# Mutating a nanobody against a Levilactobacillus MarR-type protein

The starting design was a 126-residue nanobody (VHH) that could not be placed reliably on its target, an HTH MarR-type domain-containing protein from Levilactobacillus. All structures and binding changes described here were computed by a model, not measured.

Target sequence: MNTIFEDNIGRNLKTLNNLVEKKLNNDLRSLGVNLTGTQMSVLMQLFTNQGTPLTQKQIETELKLSHPTTRGINKRLVKAGLVETQVVPTDKRQVQLQLTAKGQELITTYSSQLEKQVALVETQMLRGISPETQTVVLAAIRTMIHNMA

Starting design: QVQLVESGGGLVQAGDSLRLSCAASGRLSGIYAMAWFRQAPGKEREFVAAIGWFSGDTYYADSVRGRFTISKDNAKNTVNLRMNSLKSEDTAIYYCAAGAVYSEVLLRAAVGYDYWGQGTQVTVSS

In silico complex, binder last:
């Protein structure tokens, strides 16, 4: 019981993710951006998709989020006036999202600084790890993601 | 998902200039950096230059610094590599790459990039 659940790769990856998310959320709040890192990730996906709508399913797949989590994020972004939703014309059971003008302006205003903040968090996380080991770690994580997809 | 198509390669003389372009299409969500790598015959693929998608910050291999310039055109979703003062040592297949890379170390490493073009040949004759 204790050994299997206390010190395995999966548990450590979950712990690392929680710590990184907390740091990113705090950094965003320090910049005056009242959004979580995951909410920001949804906005960034819409932004980089050149203003073309994405379905809720596409967002779930891309960010590896559960349906309830994605629905909750989308609801909050709509309430904040940053995204709008429409029924997909060819399949009325699906919802698609796109940025509002306010959402577009927020990303345009902060995108460079947000990229730099993510880079700072990644640098902090990798502190004390040699460049060679960093590349091995990334390759291993990519392989693990592939195996679980 | 993301498709990258390089163009602009060819045969030139030493000292000439050449401009490579990389057109990105498909779902670009999750792309935060684009880069050029090159591979000469019998050698490993090596880093040439990278650009941060949002910051516009640029990074260069020492062998090309001051001669090559990477830039992006957001309206066309293209990344360009202007290569000046070309040398025979620059002869290689040049590859465009894209990925969700955030660190300066990983920006320079092939493992940091998820998507790759087919490559375009640059040949510099003396």
């Amino acid at each position: 019981m204790n050994t299997i659940f206390e010190d395995n790769i999966g548990r450590n990856l979950k712990t690392l993710n929680n710590l990184v998310e907390k740091k990113l959320n705090n950094d965003l709040r320090s910049l005056g951006v009242n959004l979580t890192g995951t909410q920001m990730s949804v906005l960034m996906q819409l932004f980089t998709n050149q203003g073309t709508p994405l379905t809720q399913k596409q967002i779930e797949t891309e960010l590896k989020l559960s349906h309830p989590t994605t629905r909750g994020i989308n609801k909050r972004l709509v309430k904040a006036g940053l995204v709008e939703t429409q029924v997909v014309p060819t399949d009325k059971r699906q919802v698609q999202l796109q940025l509002t003008a306010k959402g577009q302006e927020l990303i345009t205003t902060y995108s460079s600084q947000l990229e730099k903040q993510v880079a700072l968090v990644e640098t902090q996380m990798l502190r004390g790890i040699s460049p060679e080991t960093q590349t091995v770690v990334l390759a291993a994580i990519r392989t693990m993601i592939h195996n679980m997809a | 998902q993301v498709q990258l198509v390089e163009s602009g390669g060819g045969l030139v003389q030493a000292g000439d200039s050449l401009r490579l372009s990389c057109a990105a299409s498909g779902r670009l969500s999750g792309i935060y950096a684009m880069a050029w790598f090159r591979q000469a015959p019998g050698k490993e693929r090596e880093f040439v230059a990278a650009i941060g998608w949002f910051s516009g910050d640029t990074y260069y291999a020492d062998s090309v610094r001051g001669r090559f310039t990477i830039s992006k055109d957001n309206a066309k979703n293209t990344v360009n590599l202007r290569m000046n003062s070309l040398k025979s040592e620059d002869t290689a297949i040049y590859y465009c790459a894209a990925g969700a890379v955030y660190s300066e170390v990983l920006l320079r490493a092939a493992v940091g990039y998820d998507y790759w073009g087919q490559g375009t040949q640059v040949t510099v004759s003396s």

Residues are numbered sequentially along each chain, not by an antibody scheme. Each variant was made from and compared with the reference, the best design up to that point.

## 1. Positions 106 and 112

Mutating L to Y at position 106 and G to Y at position 112, both in CDR3, reduced predicted binding. Neither design had a dependable pose, so contacts could not explain the difference. The starting design remained the reference.

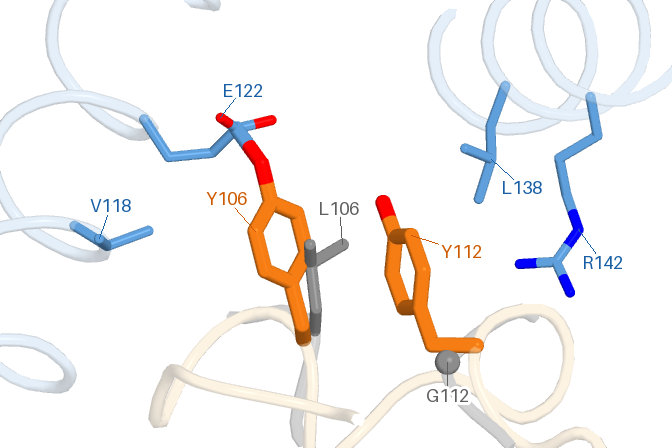
Both tyrosine mutations near target V118, E122, L138 and R142, with the old binder overlaid on the new pose (old side chains gray, new orange, target blue). These views use one predicted model apiece and draw its polar contacts as dashes; the text goes by what most predictions agree on, which may be fewer bonds.

## 2. Position 32

Y to F at position 32, in CDR1, was predicted to boost binding and was carried forward. A pose emerged in which F32 grazed target M44 and E115. Removing the hydroxyl may have suited the nonpolar methionine, but such light contact explained little.

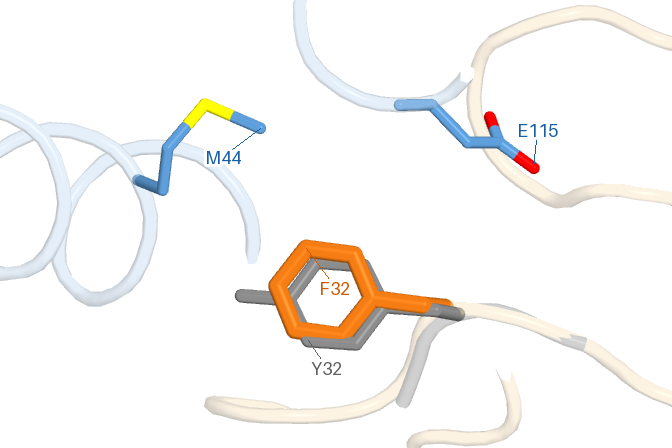
Y to F at position 32, with target M44 and E115.

## 3. Position 30

G to N at position 30, in CDR1, ranked lower and was dropped. The glycine had brushed target T48; with asparagine, the pose became uncertain. The loop may need glycine's small size or backbone flexibility here.

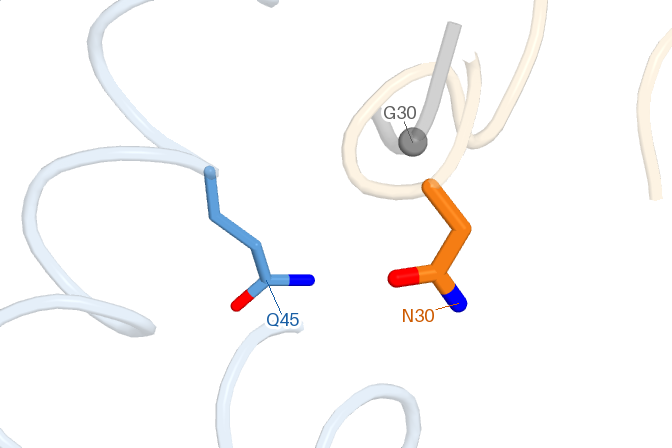
G to N at position 30, with target Q45.

## 4. Position 103

S to Y at position 103, in CDR3, made a far poorer predicted binder and was discarded. The serine had rested against target E122 and hydrogen-bonded to it through a backbone contact. Tyrosine left no reliable pose, suggesting limited room beside this helix.

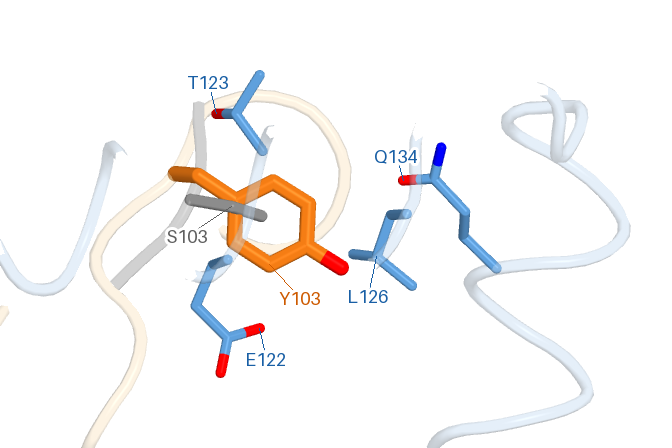
S to Y at position 103, with target E122, T123, L126 and Q134.

## 5. Position 32

With F to N at position 32, predicted binding fell sharply, so F32 stayed. The light contacts with target M44 and E115 gave way to an unresolved pose. A small polar amide probably could not replace the ring's bulk, which may also support the binder's own loops.

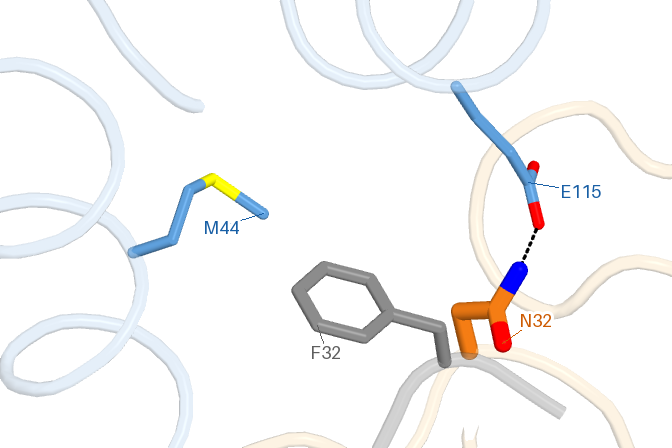
F to N at position 32, with target M44 and E115.

## 6. Positions 54 and 112

F to A at position 54 (CDR2), together with G to D at position 112 (CDR3), ranked far lower and was rejected. Binder F54 had nestled against target M44, F47, T48, S111 and E115, with a backbone hydrogen bond to E115, while G112 had one to target R142. The variant could not be placed with confidence. Losing the ring was a plausible cause, but the mutations were not separated.

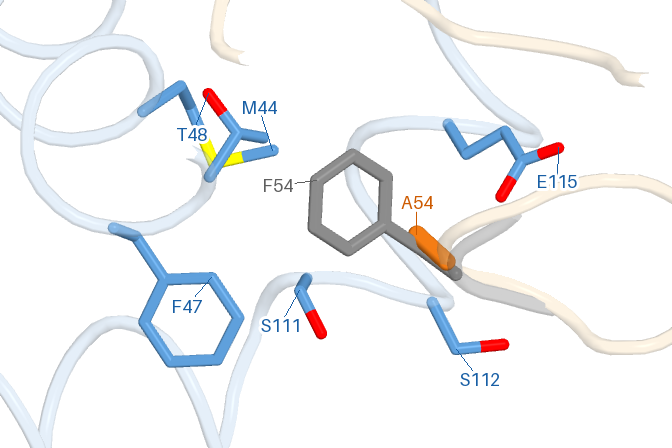
F to A at position 54, overlaid on the earlier pose, with target M44, F47, T48, S111 and E115.

## 7. Position 27

R to H at position 27, in CDR1, was predicted to diminish binding and was not kept. The arginine had lain along target L54 and Q58 and formed a salt bridge with E62. Histidine, shorter and mostly uncharged, probably could not sustain that pairing, and no dependable pose remained.

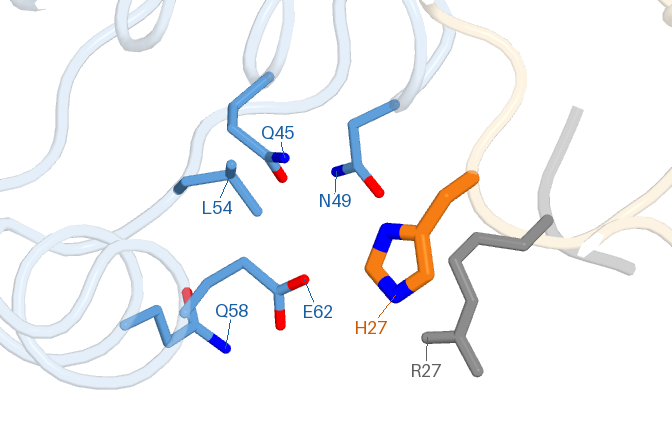
R to H at position 27, with target L54, Q58 and E62.

## 8. Position 52

G to R at position 52, in CDR2, gave a better predicted binder, which became the reference. Glycine had only skimmed target E115, whereas arginine settled against it. Added contact and complementary charge may have helped, although no salt bridge was seen. Binder G112 lost its backbone hydrogen bond to target R142.

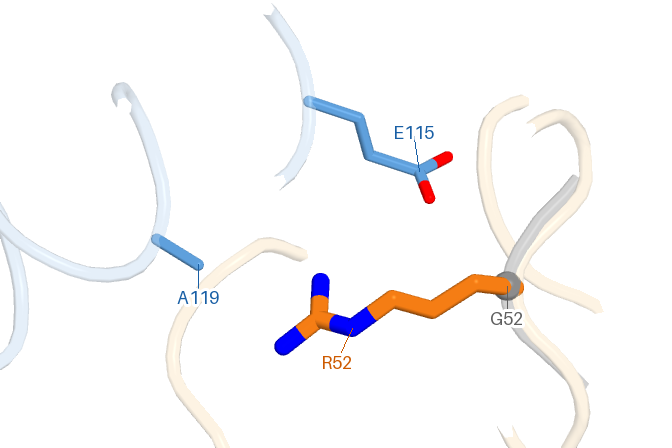
G to R at position 52, with target E115 and A119.

## 9. Position 32

Reverting F to Y at position 32 left predicted binding essentially unchanged, and F32 was retained. Both rings lightly touched target M44 and E115. With binder R52 present, the hydroxyl seemed to matter little, so phenylalanine's earlier advantage apparently depended on context.

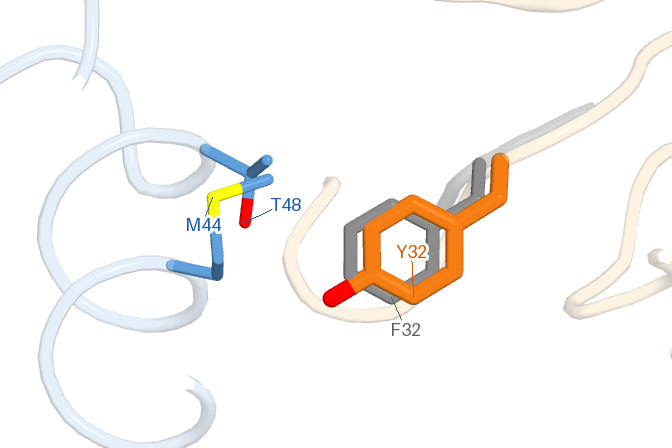
F to Y at position 32, with target M44 and T48.

## 10. Position 105

V to T at position 105, in CDR3, ranked about level with the reference, which stood. Both residues lay against target P131 and Q134. Their similar branched shapes suggested that fit mattered more here than polarity.

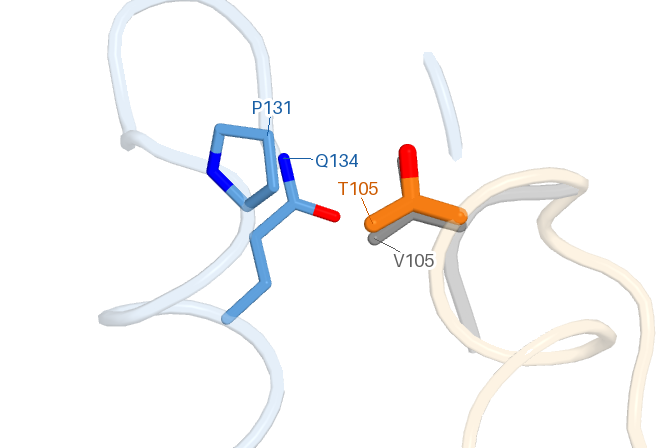
V to T at position 105, with target P131 and Q134.

## 11. Positions 31 and 114

Predicted binding improved with I to V at position 31 (CDR1) and D to F at position 114 (CDR3), and both were adopted. Position 31 lost its faint contact with target T48, and position 114 traded a salt bridge with target R142 for a glancing touch.

Elsewhere, binder S55 gained contact with target K116, and binder V101 with E115 and V118. Binder Y102 withdrew from target V118 and E122, and S103 lost its backbone hydrogen bond to E122. This resettling may have outweighed the lost salt bridge, but neither mutation could be credited alone.

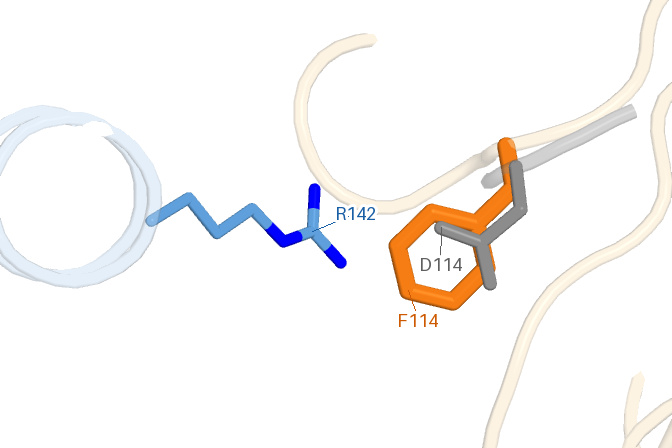
D to F at position 114, with target R142.

## 12. Position 102

Y to L at position 102, in CDR3, made little difference to predicted binding and was not adopted. Tyrosine's hydrogen bond to target R142 was replaced by a slight contact with target A119, suggesting that the bond was dispensable.

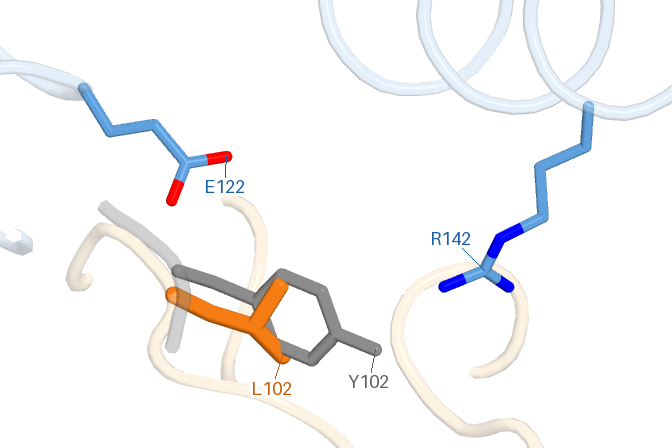
Y to L at position 102, with target E122 and R142.

## 13. Positions 103 and 105

Combining S to Q at position 103 with V to T at position 105 greatly reduced predicted binding; the reference was kept. Serine had sat against target E122 and T123, whereas glutamine reached L126 and made a backbone hydrogen bond with E122. Threonine preserved valine's contacts.

Binder R27 and Y102 gained contacts, but W53 lost its backbone hydrogen bond to target E115, S55 left K116, and V101 left E115. Since threonine had been tolerated in an earlier reference, the longer glutamine was the likelier cause, though it was not tested alone.

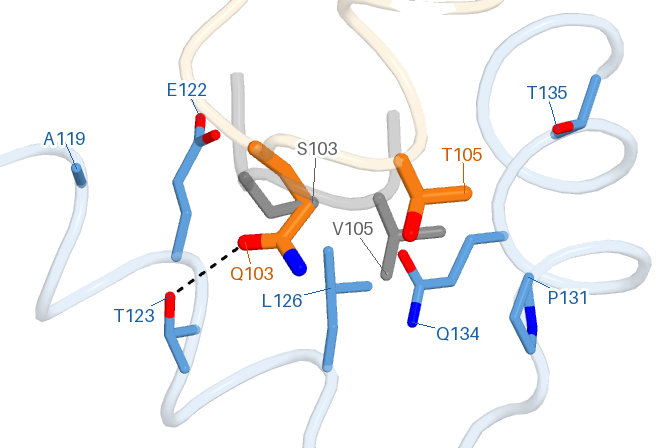
S to Q at position 103 and V to T at position 105, with target E122, T123, L126, P131 and Q134.

## 14. Position 106

L to Y at position 106, on its own, was less likely to bind, by the model, and was set aside. Leucine had fitted among target L126, Q134, T135 and L138. Tyrosine exchanged T135 for E122 and hydrogen-bonded to the Q134 backbone. Binder Y102 gained contacts, but F32, S55 and V101 parted from target M44, K116 and E115, respectively. The larger ring may have shifted the whole nanobody.

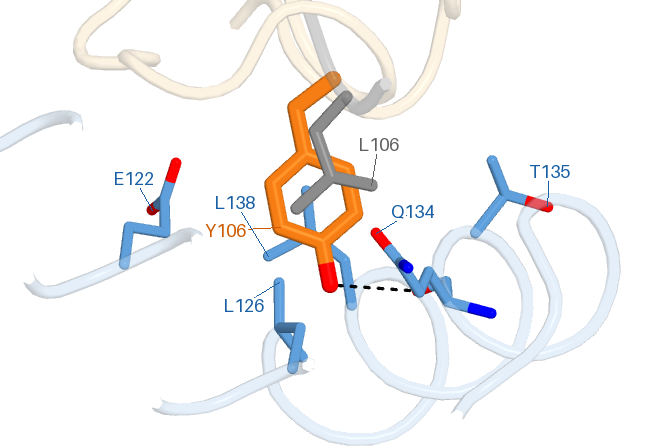
L to Y at position 106, with target E122, L126, Q134, T135 and L138.

## 15. Position 111

V to Y at position 111, in CDR3, ranked lower, so valine stayed. Tyrosine kept valine's contacts with target T135 and A139 and its backbone hydrogen bond to R142, and also pressed against L138 and R142. Binder S103 gained a hydrogen bond to target Q134, but Y102 lost its bond to R142 and V101 left E115. Extra bulk again appeared to unsettle contacts elsewhere.

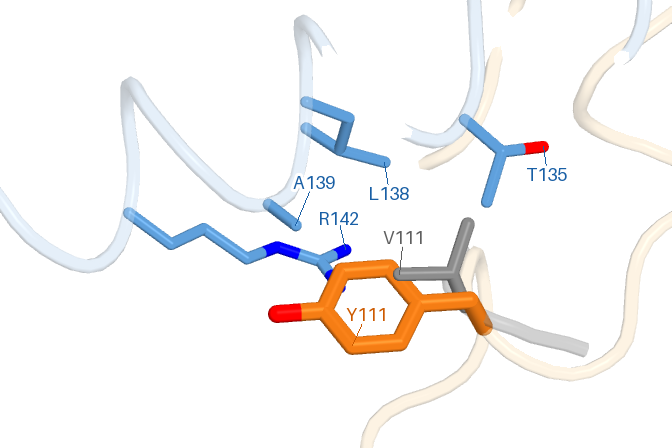
V to Y at position 111, with target T135, L138, A139 and R142.

## 16. Positions 30 and 103

G to N at position 30 with S to Q at position 103 yielded a much poorer predicted binder and was discarded. Glycine had grazed target Q45 and T48, and serine had met E122 and T123; the variant had no trustworthy pose. Both mutations had appeared in earlier lower-ranking variants, and either could have contributed.

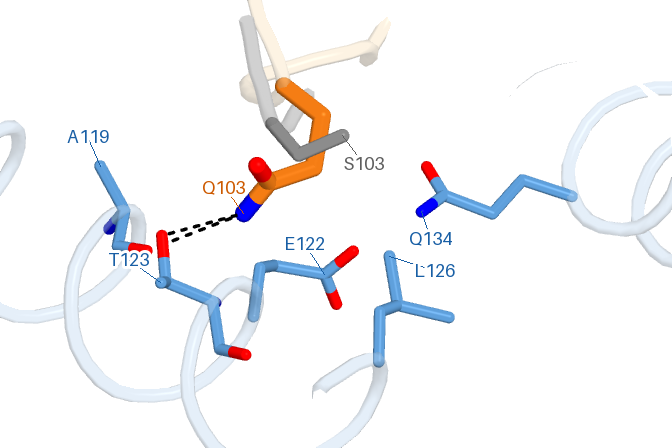
S to Q at position 103, with target E122, T123, L126 and Q134.

## The final design and what the target favors

The best design was variant 11, carrying V31, F32, R52 and F114. It ranked far above the start, with a moderately confident predicted interface.

Final design: QVQLVESGGGLVQAGDSLRLSCAASGRLSGVFAMAWFRQAPGKEREFVAAIRWFSGDTYYADSVRGRFTISKDNAKNTVNLRMNSLKSEDTAIYYCAAGAVYSEVLLRAAVGYFYWGQGTQVTVSS

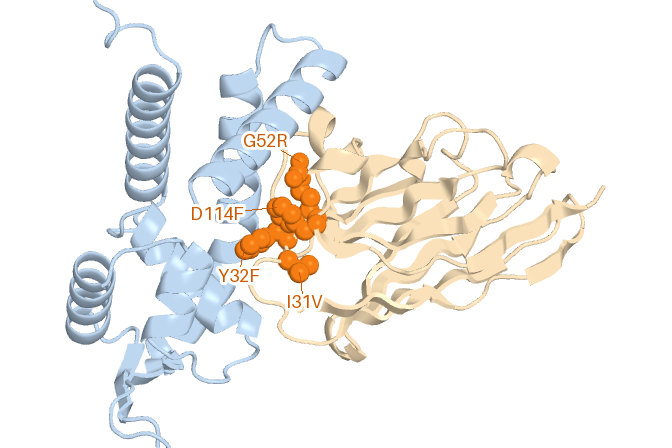
The final complex, with the target pale blue, the binder pale orange and side chains that differ from the start as orange spheres.

The predictions favor a binder that surrounds target E115, with arginine at position 52, backbone hydrogen bonds from positions 53 to 55, and V101 alongside. Binder F54 covers the patch around target M44, F47 and T48, although its contribution was not isolated. In CDR1, they favor arginine at 27 to pair with target E62, glycine at 30 and an aromatic ring at 32.

Along the target helices spanning E122 to R142, the model prefers compact CDR3 side chains: serine at 103, valine or threonine at 105, leucine at 106 and valine at 111. Backbone hydrogen bonds from binder V111 and G112 engage target R142, while position 102 accepts tyrosine or leucine. The predictions argue against asparagine at 30 or 32, histidine at 27, and extra bulk at 103, 106 or 111, even where a larger side chain adds local contacts.